Researcher: What is the target?

Modeller: A HEPN AbiU2-like domain-containing protein from Rhizobium, or possibly one domain of it. The site is mainly helical, with hydrophobic patches among charged residues and some loops nearby.

Researcher: The target sequence is: MDRKAIDLTLVRKALAKHNDLKELVDAIRKYEAASSVLAELSDVIVALDAIAEIQTNAMARSKFSGSLMVDAVVTYCRATHSKGAARGHIGATKRYTTAQMEKHRRIVDLRDKVFAHQGFPSEEHGLRWLDERAVVKLVGGDGILSFNRTRANYLAAAVEDLRELVAIAAATAKSLSEERGMSVHEVHLKHADDPRVMEAIRASPFDPYDFFGPGQDADEFWDIAHGKRGEILRNSDR

The starting binder is a nanobody, numbered sequentially along its chain: EVQLVESGGGLVQAGGSLRLSCVASGITISGRAMAWYRQPPGNERDWVATIFGGAPNYADSVKGRFTVSRDNAKNTLYLQMNSLEPEDTATYYCWDLNGFIWGQGTLVTVSS

The two are predicted to dock like this:
Amino acid sequence: MDRKAIDLTLVRKALAKHNDLKELVDAIRKYEAASSVLAELSDVIVALDAIAEIQTNAMARSKFSGSLMVDAVVTYCRATHSKGAARGHIGATKRYTTAQMEKHRRIVDLRDKVFAHQGFPSEEHGLRWLDERAVVKLVGGDGILSFNRTRANYLAAAVEDLRELVAIAAATAKSLSEERGMSVHEVHLKHADDPRVMEAIRASPFDPYDFFGPGQDADEFWDIAHGKRGEILRNSDR
Amino acid sequence: EVQLVESGGGLVQAGGSLRLSCVASGITISGRAMAWYRQPPGNERDWVATIFGGAPNYADSVKGRFTVSRDNAKNTLYLQMNSLEPEDTATYYCWDLNGFIWGQGTLVTVSS
């Protein structure tokens, strides 16, 4: 079976010094940005799935919901609200209604004021994430000092909002990833006979075993159903 | 190959009901994050509903009228649409949030 894979990220890097190929370099970079945001939104979806799965198990909910909440909120904000990143913004929230933007702002505020810092959200959030008390118990003439702490493991309103917002943001990111993938193809055709492009392609093979490591992800890379435009391949061990 | 195939669309009078189906192959939908979107004529796709496990969320415009559910034995996602309005006219798409796979769509037309 004749099969090759080309690392377009390496092609883009090799061609970056050629200003007259900027259209191609930028087309690849824009595809990478939309696809990277989509991958982060996929991570949010996985976290929200896990939160839903564990709700019927009190021990698992107590152990894991807080960590899953932090992961979902922080990752969502990085995908949708991060500024100045080398990746660049894709406008993942451009389809949000005014009401959805208010939900988004509350999620960002939750990240900023509560998860990143041990503090209290503004009164408009209405919930404390963390409360800590030093307490002495006086029983039978004995004093027992203890440090007592409560932490919200699950913020139902925030989870509900994230489930709505992530679906909308992911659909936007997917649409942009597909559109930008088509653009890479179209722009590549304009430059297909350029010797510098041909050489960059020849010098940029992609080896799935080097990239994913040995295992199912690497073995599945060549599956004919894998690698459809816009589909994201992730290493399950990393 | 993962495929999502929607069906059940058609022409219905305002106030009527339809039940859309999305049959999945190549994935098992049990426990997966799934969604319904719709694309009104001449517009971009709009979010309708998601379901994470057994936890559904709905767009404000459809709350109380639409219900998402799934039948794991048939590997099928459903959208029950009641009290349909002309504004519900759109092509409806099933969406696998985990794999980012769209179905081909089924057209719903609600006449006044």
């Amino acid at each position: 079976m004749d099969r090759k894979a080309i690392d377009l990220t390496l092609v883009r890097k090799a061609l970056a010094k050629h200003n007259d190929l900027k259209e191609l370099v930028d087309a690849i970079r824009k595809y990478e940005a939309a696809s990277s945001v989509l991958a982060e939104l996929s991570d949010v979806i996985v976290a929200l799935d896990a939160i839903a799965e564990i709700q019927t198990n009190a021990m698992a909910r107590s152990k894991f919901s807080g960590s899953l909440m932090v992961d979902a909120v922080v990752t969502y904000c990085r995908a949708t609200h991060s500024k100045g990143a080398a990746r660049g913004h894709i406008g993942a929230t451009k389809r949000y209604t005014t009401a959805q933007m208010e939900k988004h702002r509350r999620i960002v505020d939750l990240r900023d004021k509560v998860f990143a810092h041990q503090g209290f959200p503004s009164e408009e959030h209405g919930l404390r994430w963390l409360d800590e008390r030093a307490v002495v118990k006086l029983v039978g003439g004995d004093g027992i000092l203890s440090f007592n702490r409560t932490r919200a493991n699950y913020l139902a309103a925030a989870v509900e909002d994230l489930r709505e917002l992530v679906a909308i943001a992911a659909a936007t990111a997917k649409s942009l990833s597909e559109e930008r993938g088509m653009s890479v193809h179209e722009v590549h055709l304009k430059h297909a006979d350029d010797p510098r492009v041909m050489e960059a392609i020849r010098a940029s093979p992609f080896d799935p075993y080097d990239f994913f490591g040995p295992g199912q992800d690497a073995d599945e890379f060549w599956d004919i159903a894998h690698g459809k435009r816009g589909e994201i391949l992730r290493n399950s061990d990393r | 190959e993962v495929q999502l195939v929607e069906s059940g669309g058609g022409l219905v009078q305002a106030g009527g009901s339809l039940r859309l189906s999305c049959v999945a192959s190549g994935i098992t939908i049990s426990g997966r994050a799934m969604a319904w979107y719709r694309q009104p004529p001449g517009n971009e796709r709009d979010w309708v509903a998601t379901i994470f496990g057994g936890a559904p969320n709905y767009a404000d415009s459809v709350k109380g009228r639409f219900t998402v559910s799934r039948d794991n034995a048939k590997n099928t996602l459903y959208l029950q649409m009641n009290s349909l309005e002309p504004e519900d006219t759109a092509t409806y798409y099933c969406w696998d949030l985990n794999g980012f796979i769209w179905g081909q769509g089924t057209l719903v037309t609600v006449s006044s």

How does it sit?

Modeller: All structures and binding effects here are computed, so take them as plausible guesses rather than measurements. The binder's CDR3 lies against target L38, S42, I45, A167 and K174, and its CDR2 reaches I45, D49 and R163. The framework joins in: Y37 and W47 meet the target helix around I168, and E44 forms a salt bridge with target R95.

Researcher: How does the first trial, R32F/F52N/W95I, fare?

Modeller: It comes out far behind the start in the prediction, with no reliable pose. Binder R32 in CDR1 only grazed the target, but F52 in CDR2 covered target I45, L48, D49 and R163, and W95 in CDR3 rested on K174. Losing both aromatic surfaces may be the cost, though the changes can't be separated.

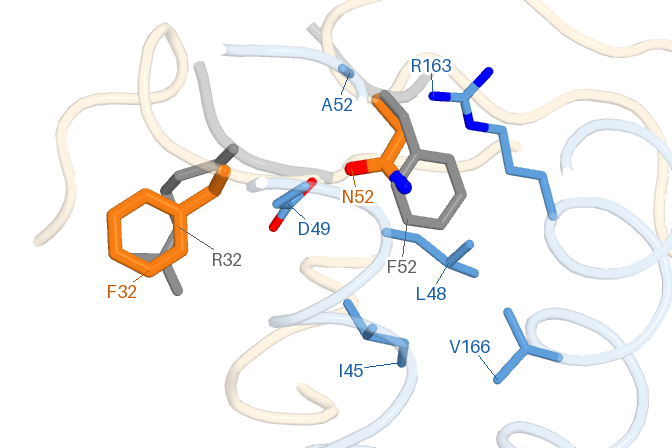
F52N and R32F are laid onto the earlier pose near target I45, D49 and R163, with old side chains gray, new ones orange and target residues blue. Here and below, any dashes link polar atoms that lie close in one sampled model; only those that persist from model to model count as bonds in the text.

Researcher: What about N57Y/W95Y?

Modeller: The pair is predicted to be very damaging, and again the binder finds no dependable placement. Its N57 in CDR2 had hydrogen-bonded to the backbone of target E160. A bulky tyrosine may not reproduce that, or the smaller ring at 95 may be at fault.

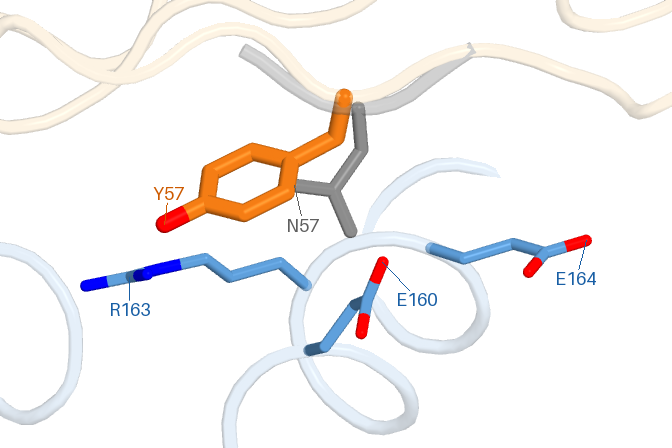
N57Y is laid onto the earlier pose beside target E160, R163 and E164.

Researcher: And N98R/F100L, both in CDR3?

Modeller: This scores above the start and becomes the working design. Binder N98 hydrogen-bonded to target D49, and arginine turns that into a salt bridge, a natural match for a carboxylate. L100 gives up the phenylalanine's contacts with target S42 and I45, keeps L38 and K174, and adds a backbone hydrogen bond to K174. Either change could be responsible.

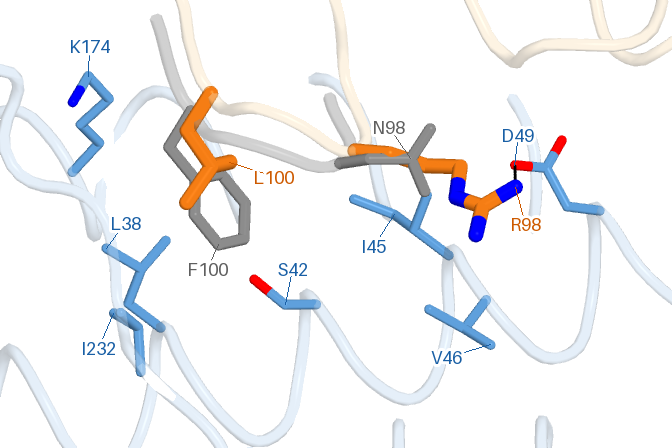
F100L and N98R are shown with target L38, S42, I45, D49 and K174.

Researcher: What does N57R/L100I do?

Modeller: By the model, it is much less likely to bind than the working design, and no pose is trustworthy. Arginine is far longer than the asparagine that reached target E160, while isoleucine branches next to the backbone that bonded to K174. Either might disturb the fit.

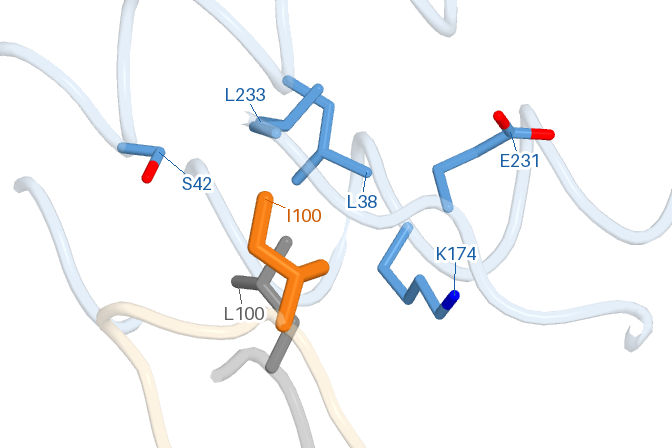
L100I is shown near target L38, S42 and K174.

Researcher: How about I29L/L100F?

Modeller: It comes out behind in the prediction. Binder position 29 in CDR1 has no lasting target contact with either residue. The restored F100 adds packing on target S42 but loses the backbone bond to K174, and binder Y37 loses its bond to the I168 backbone. The larger ring may seat the loop less well.

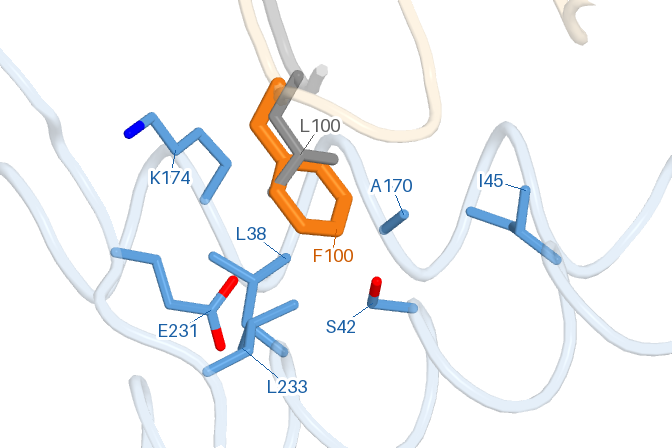
L100F is shown with target L38, S42 and K174.

Researcher: And A55P/G99N/L100F?

Modeller: That trial scores far below the working design. Binder A55 in CDR2 brushed target R163, whereas neither P55 nor N99 in CDR3 holds a contact. F100 keeps the K174 bond and adds S42 and L233, yet the binder's A33, Y37 and N57 lose hydrogen bonds to target D49, I168 and E160. Adding proline and removing glycine both restrict the backbone, which could distort the loops.

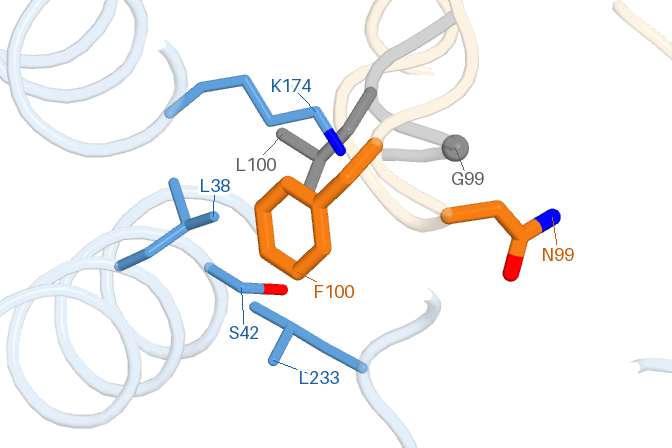
L100F and G99N are shown near target L38, S42, K174 and L233.

Researcher: What happens with A33T/N57Q/L97F?

Modeller: It is predicted to be advantageous and takes over as the working design. In CDR1, T33 keeps alanine's backbone bond to target D49, adds hydrogen bonds to D49 and R163, and touches I45, a good use of threonine's hydroxyl and methyl. Q57 still bonds to the E160 backbone. In CDR3, F97 extends leucine's coverage of target I45 and A167 to V166, and its backbone bonds to S42. The pose shifts too, bringing binder W47 onto A167 and W102 onto K174 while Y37 lets go of I168, so the credit is shared.

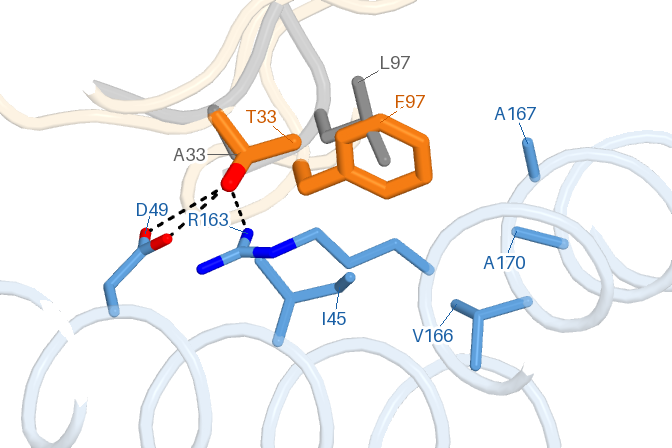
L97F and A33T are shown with target I45, D49, R163, V166 and A167.

Researcher: And F52W/G53R in CDR2?

Modeller: The model makes this more likely to bind, so both changes are carried forward. Binder F52 was resting on target R163, and the broader tryptophan also reaches A52. G53 had no stable contact, while R53 lies against target A52 and E53. Its positive charge may suit that acidic edge, although the predicted contact is packing, with no salt bridge.

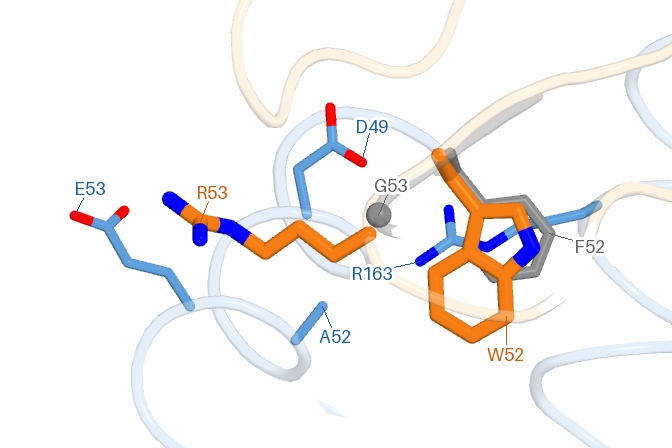
F52W and G53R are shown with target D49, A52, E53 and R163.

Researcher: What about R53Y/L100F?

Modeller: It falls far behind the working design in the prediction. Binder Y53 touches the same target residues as arginine, and F100 keeps leucine's contacts while adding A39. The contacts don't explain the drop.

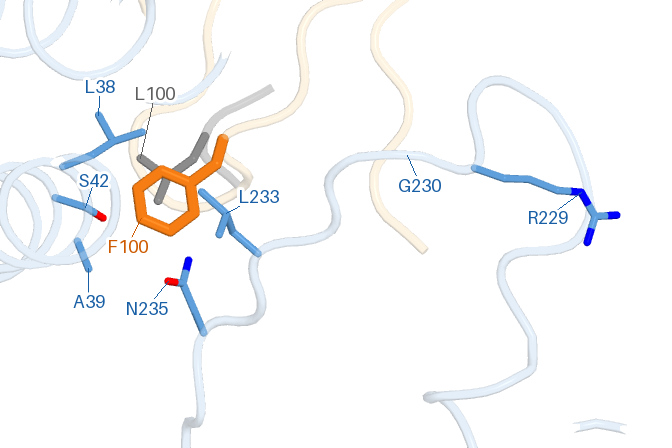
L100F is shown with target L38, A39 and S42.

Researcher: How does T50E/F97I/L100K do?

Modeller: It is predicted to be severely damaging, leaving no credible pose. Binder T50 in CDR2 sat at the fringe of target A167, and L100 lay on L38, so both new charges would face nonpolar surface. Isoleucine also removes the ring at 97, which by now spans target I45, V166, A167 and A170. Any of these could contribute.

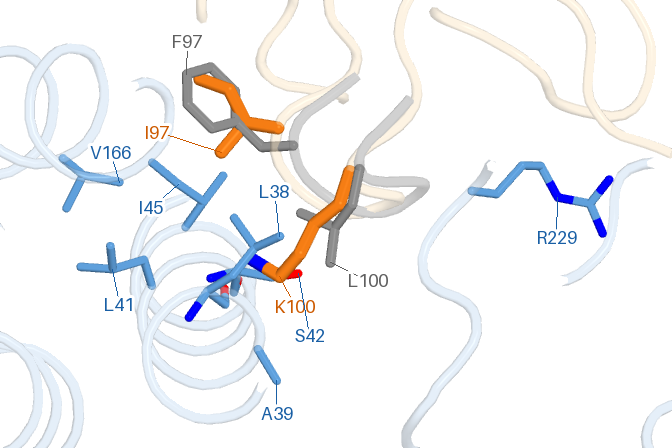
F97I and L100K are laid onto the earlier pose near target L38, S42, I45 and V166.

Researcher: And R53D/I101Y?

Modeller: This is predicted to be tolerated, about level with the working design, which stays. Binder D53 loses the contacts with target A52 and E53. In CDR3, I101 only skimmed target K228, whereas tyrosine lies against E231 and hydrogen-bonds to it. A gain may offset a loss, or neither position may matter much.

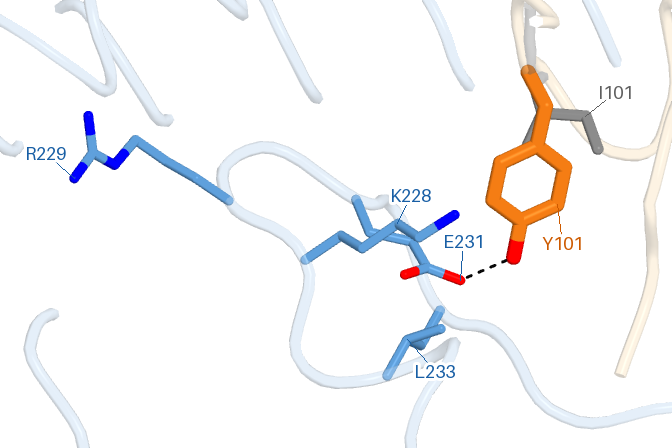
I101Y is shown near target K228 and E231.

Researcher: What comes of T33Q/R98M?

Modeller: It scores far below the working design and has no settled pose. Both original binder residues held target D49, T33 by hydrogen bonds and R98 by a salt bridge. Methionine has no charge to offer, and glutamine may be too long for threonine's place.

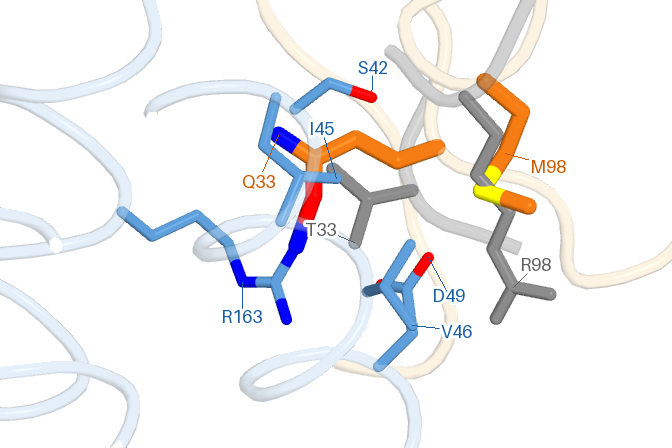
T33Q and R98M are shown near target I45, V46, D49 and R163.

Researcher: And going back to the starting residues with Q57N/F97L?

Modeller: By the model, that is much less likely to bind. Binder N57 now misses the target E160 backbone and just grazes E164. L97 keeps I45 and A167 but loses V166, A170 and the S42 bond. Binder W95 and R98 gain contacts, but R53 comes away and L100 loses its K174 bond. The shifted pose seems to depend on the longer amide, the ring, or both.

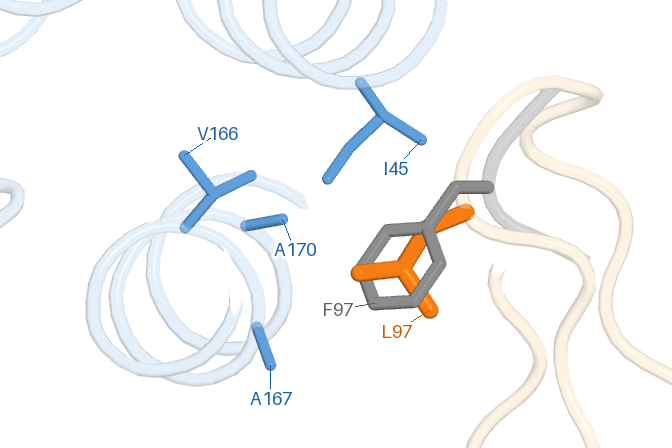
F97L is shown with target I45, V166, A167 and A170.

Researcher: How about R53Q/I101R?

Modeller: It scores about even with the working design and isn't kept. Binder Q53 retains target A52 but drops E53, and R101 makes only glancing contact with K174 and H226. Arginine at 53 therefore looks dispensable.

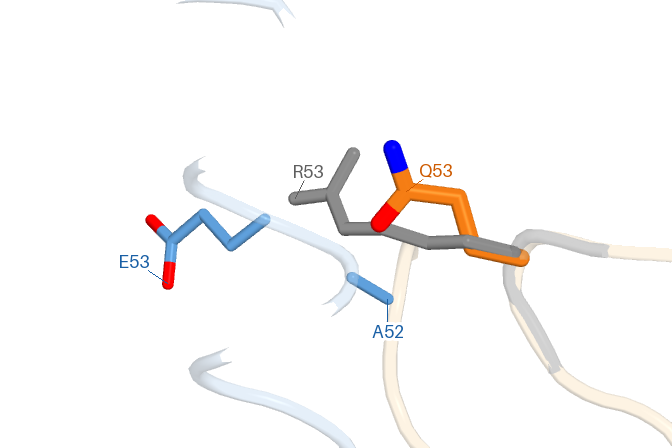
R53Q is shown beside target A52 and E53.

Researcher: And R53N/F97N?

Modeller: The prediction puts it far behind. Binder N53 loses touch with the target, and N97 keeps only I45. Since D53 lost the same contacts in a tolerated trial, the likelier cause is a small polar residue at 97 leaving target V166, A167 and A170 uncovered.

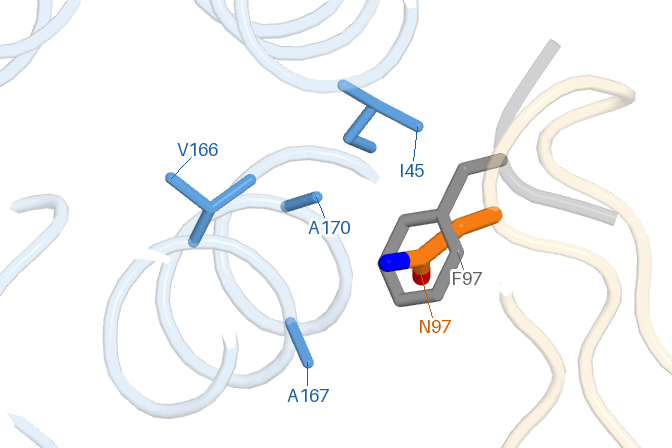
F97N is shown with target I45, V166, A167 and A170.

Researcher: What does W52V/R98L do?

Modeller: It is predicted to be damaging. The smaller binder V52 keeps target R163 but no longer reaches A52. L98 gives up the D49 salt bridge and the packing on V46, merely brushing V46 and S42, and neighbouring F97 slips off V166.

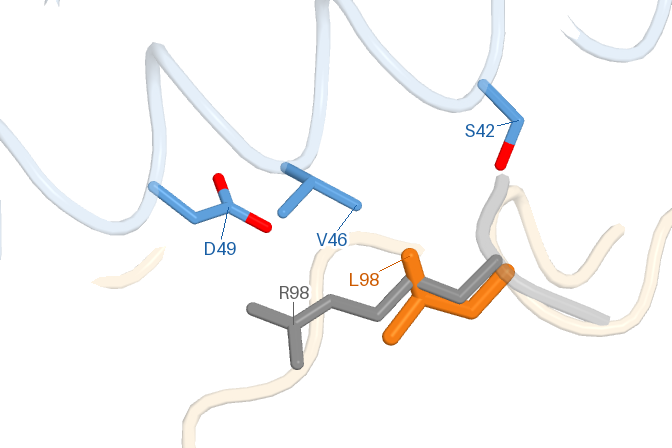
R98L is shown near target S42, V46 and D49.

Researcher: And G31V/R98L?

Modeller: This also scores below the working design. Binder G31 in CDR1 scarcely met target D49, and valine makes no lasting contact. L98 again loses the salt bridge, and F97 again leaves V166. The same losses with a different partner change point toward R98L as the cause.

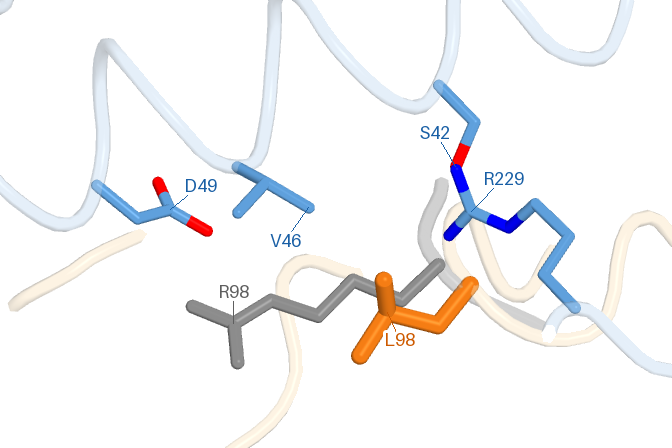
R98L is shown with target S42, V46, D49 and R229.

Researcher: Which design is best overall?

Modeller: The one carrying A33T/F52W/G53R/N57Q/L97F/N98R/F100L. It comes out far ahead of the start in the prediction, with a confidently modelled interface.

Its sequence is: EVQLVESGGGLVQAGGSLRLSCVASGITISGRTMAWYRQPPGNERDWVATIWRGAPQYADSVKGRFTVSRDNAKNTLYLQMNSLEPEDTATYYCWDFRGLIWGQGTLVTVSS

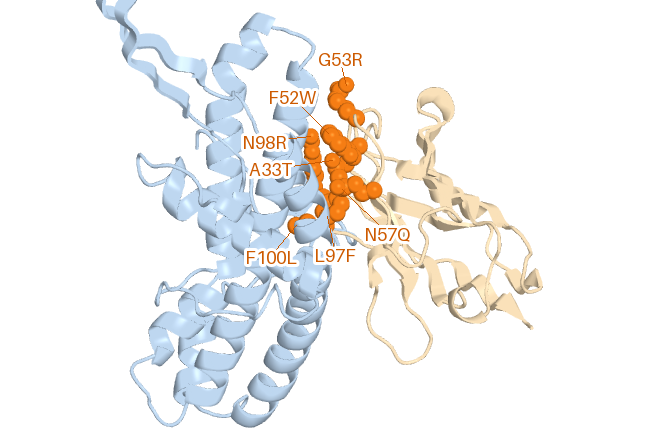
The final complex shows the target in pale blue, the binder in pale orange and the side chains changed from the start as orange spheres.

Researcher: So what does this target want from a binder?

Modeller: The predictions favor an aromatic ring at binder 97 over target I45, V166, A167 and A170, with polar partners for target D49: arginine at 98 for the salt bridge and threonine at 33, which also bonds to R163. Around that core they favor tryptophan at 52 on A52 and R163, glutamine at 57 to reach the E160 backbone, and leucine at 100 on L38. Binder W95 stays against K174, framework Y37 and W47 cover the helix around A167, and E44 and D46 pair with target R95. Positions 53 and 101 appear more forgiving.

They disfavor smaller side chains at 97, uncharged hydrophobic ones at 98, and replacing W95 or L100, even with a phenylalanine at 100 that touches more of the target. Every change came with others, so these preferences for single positions remain inferences.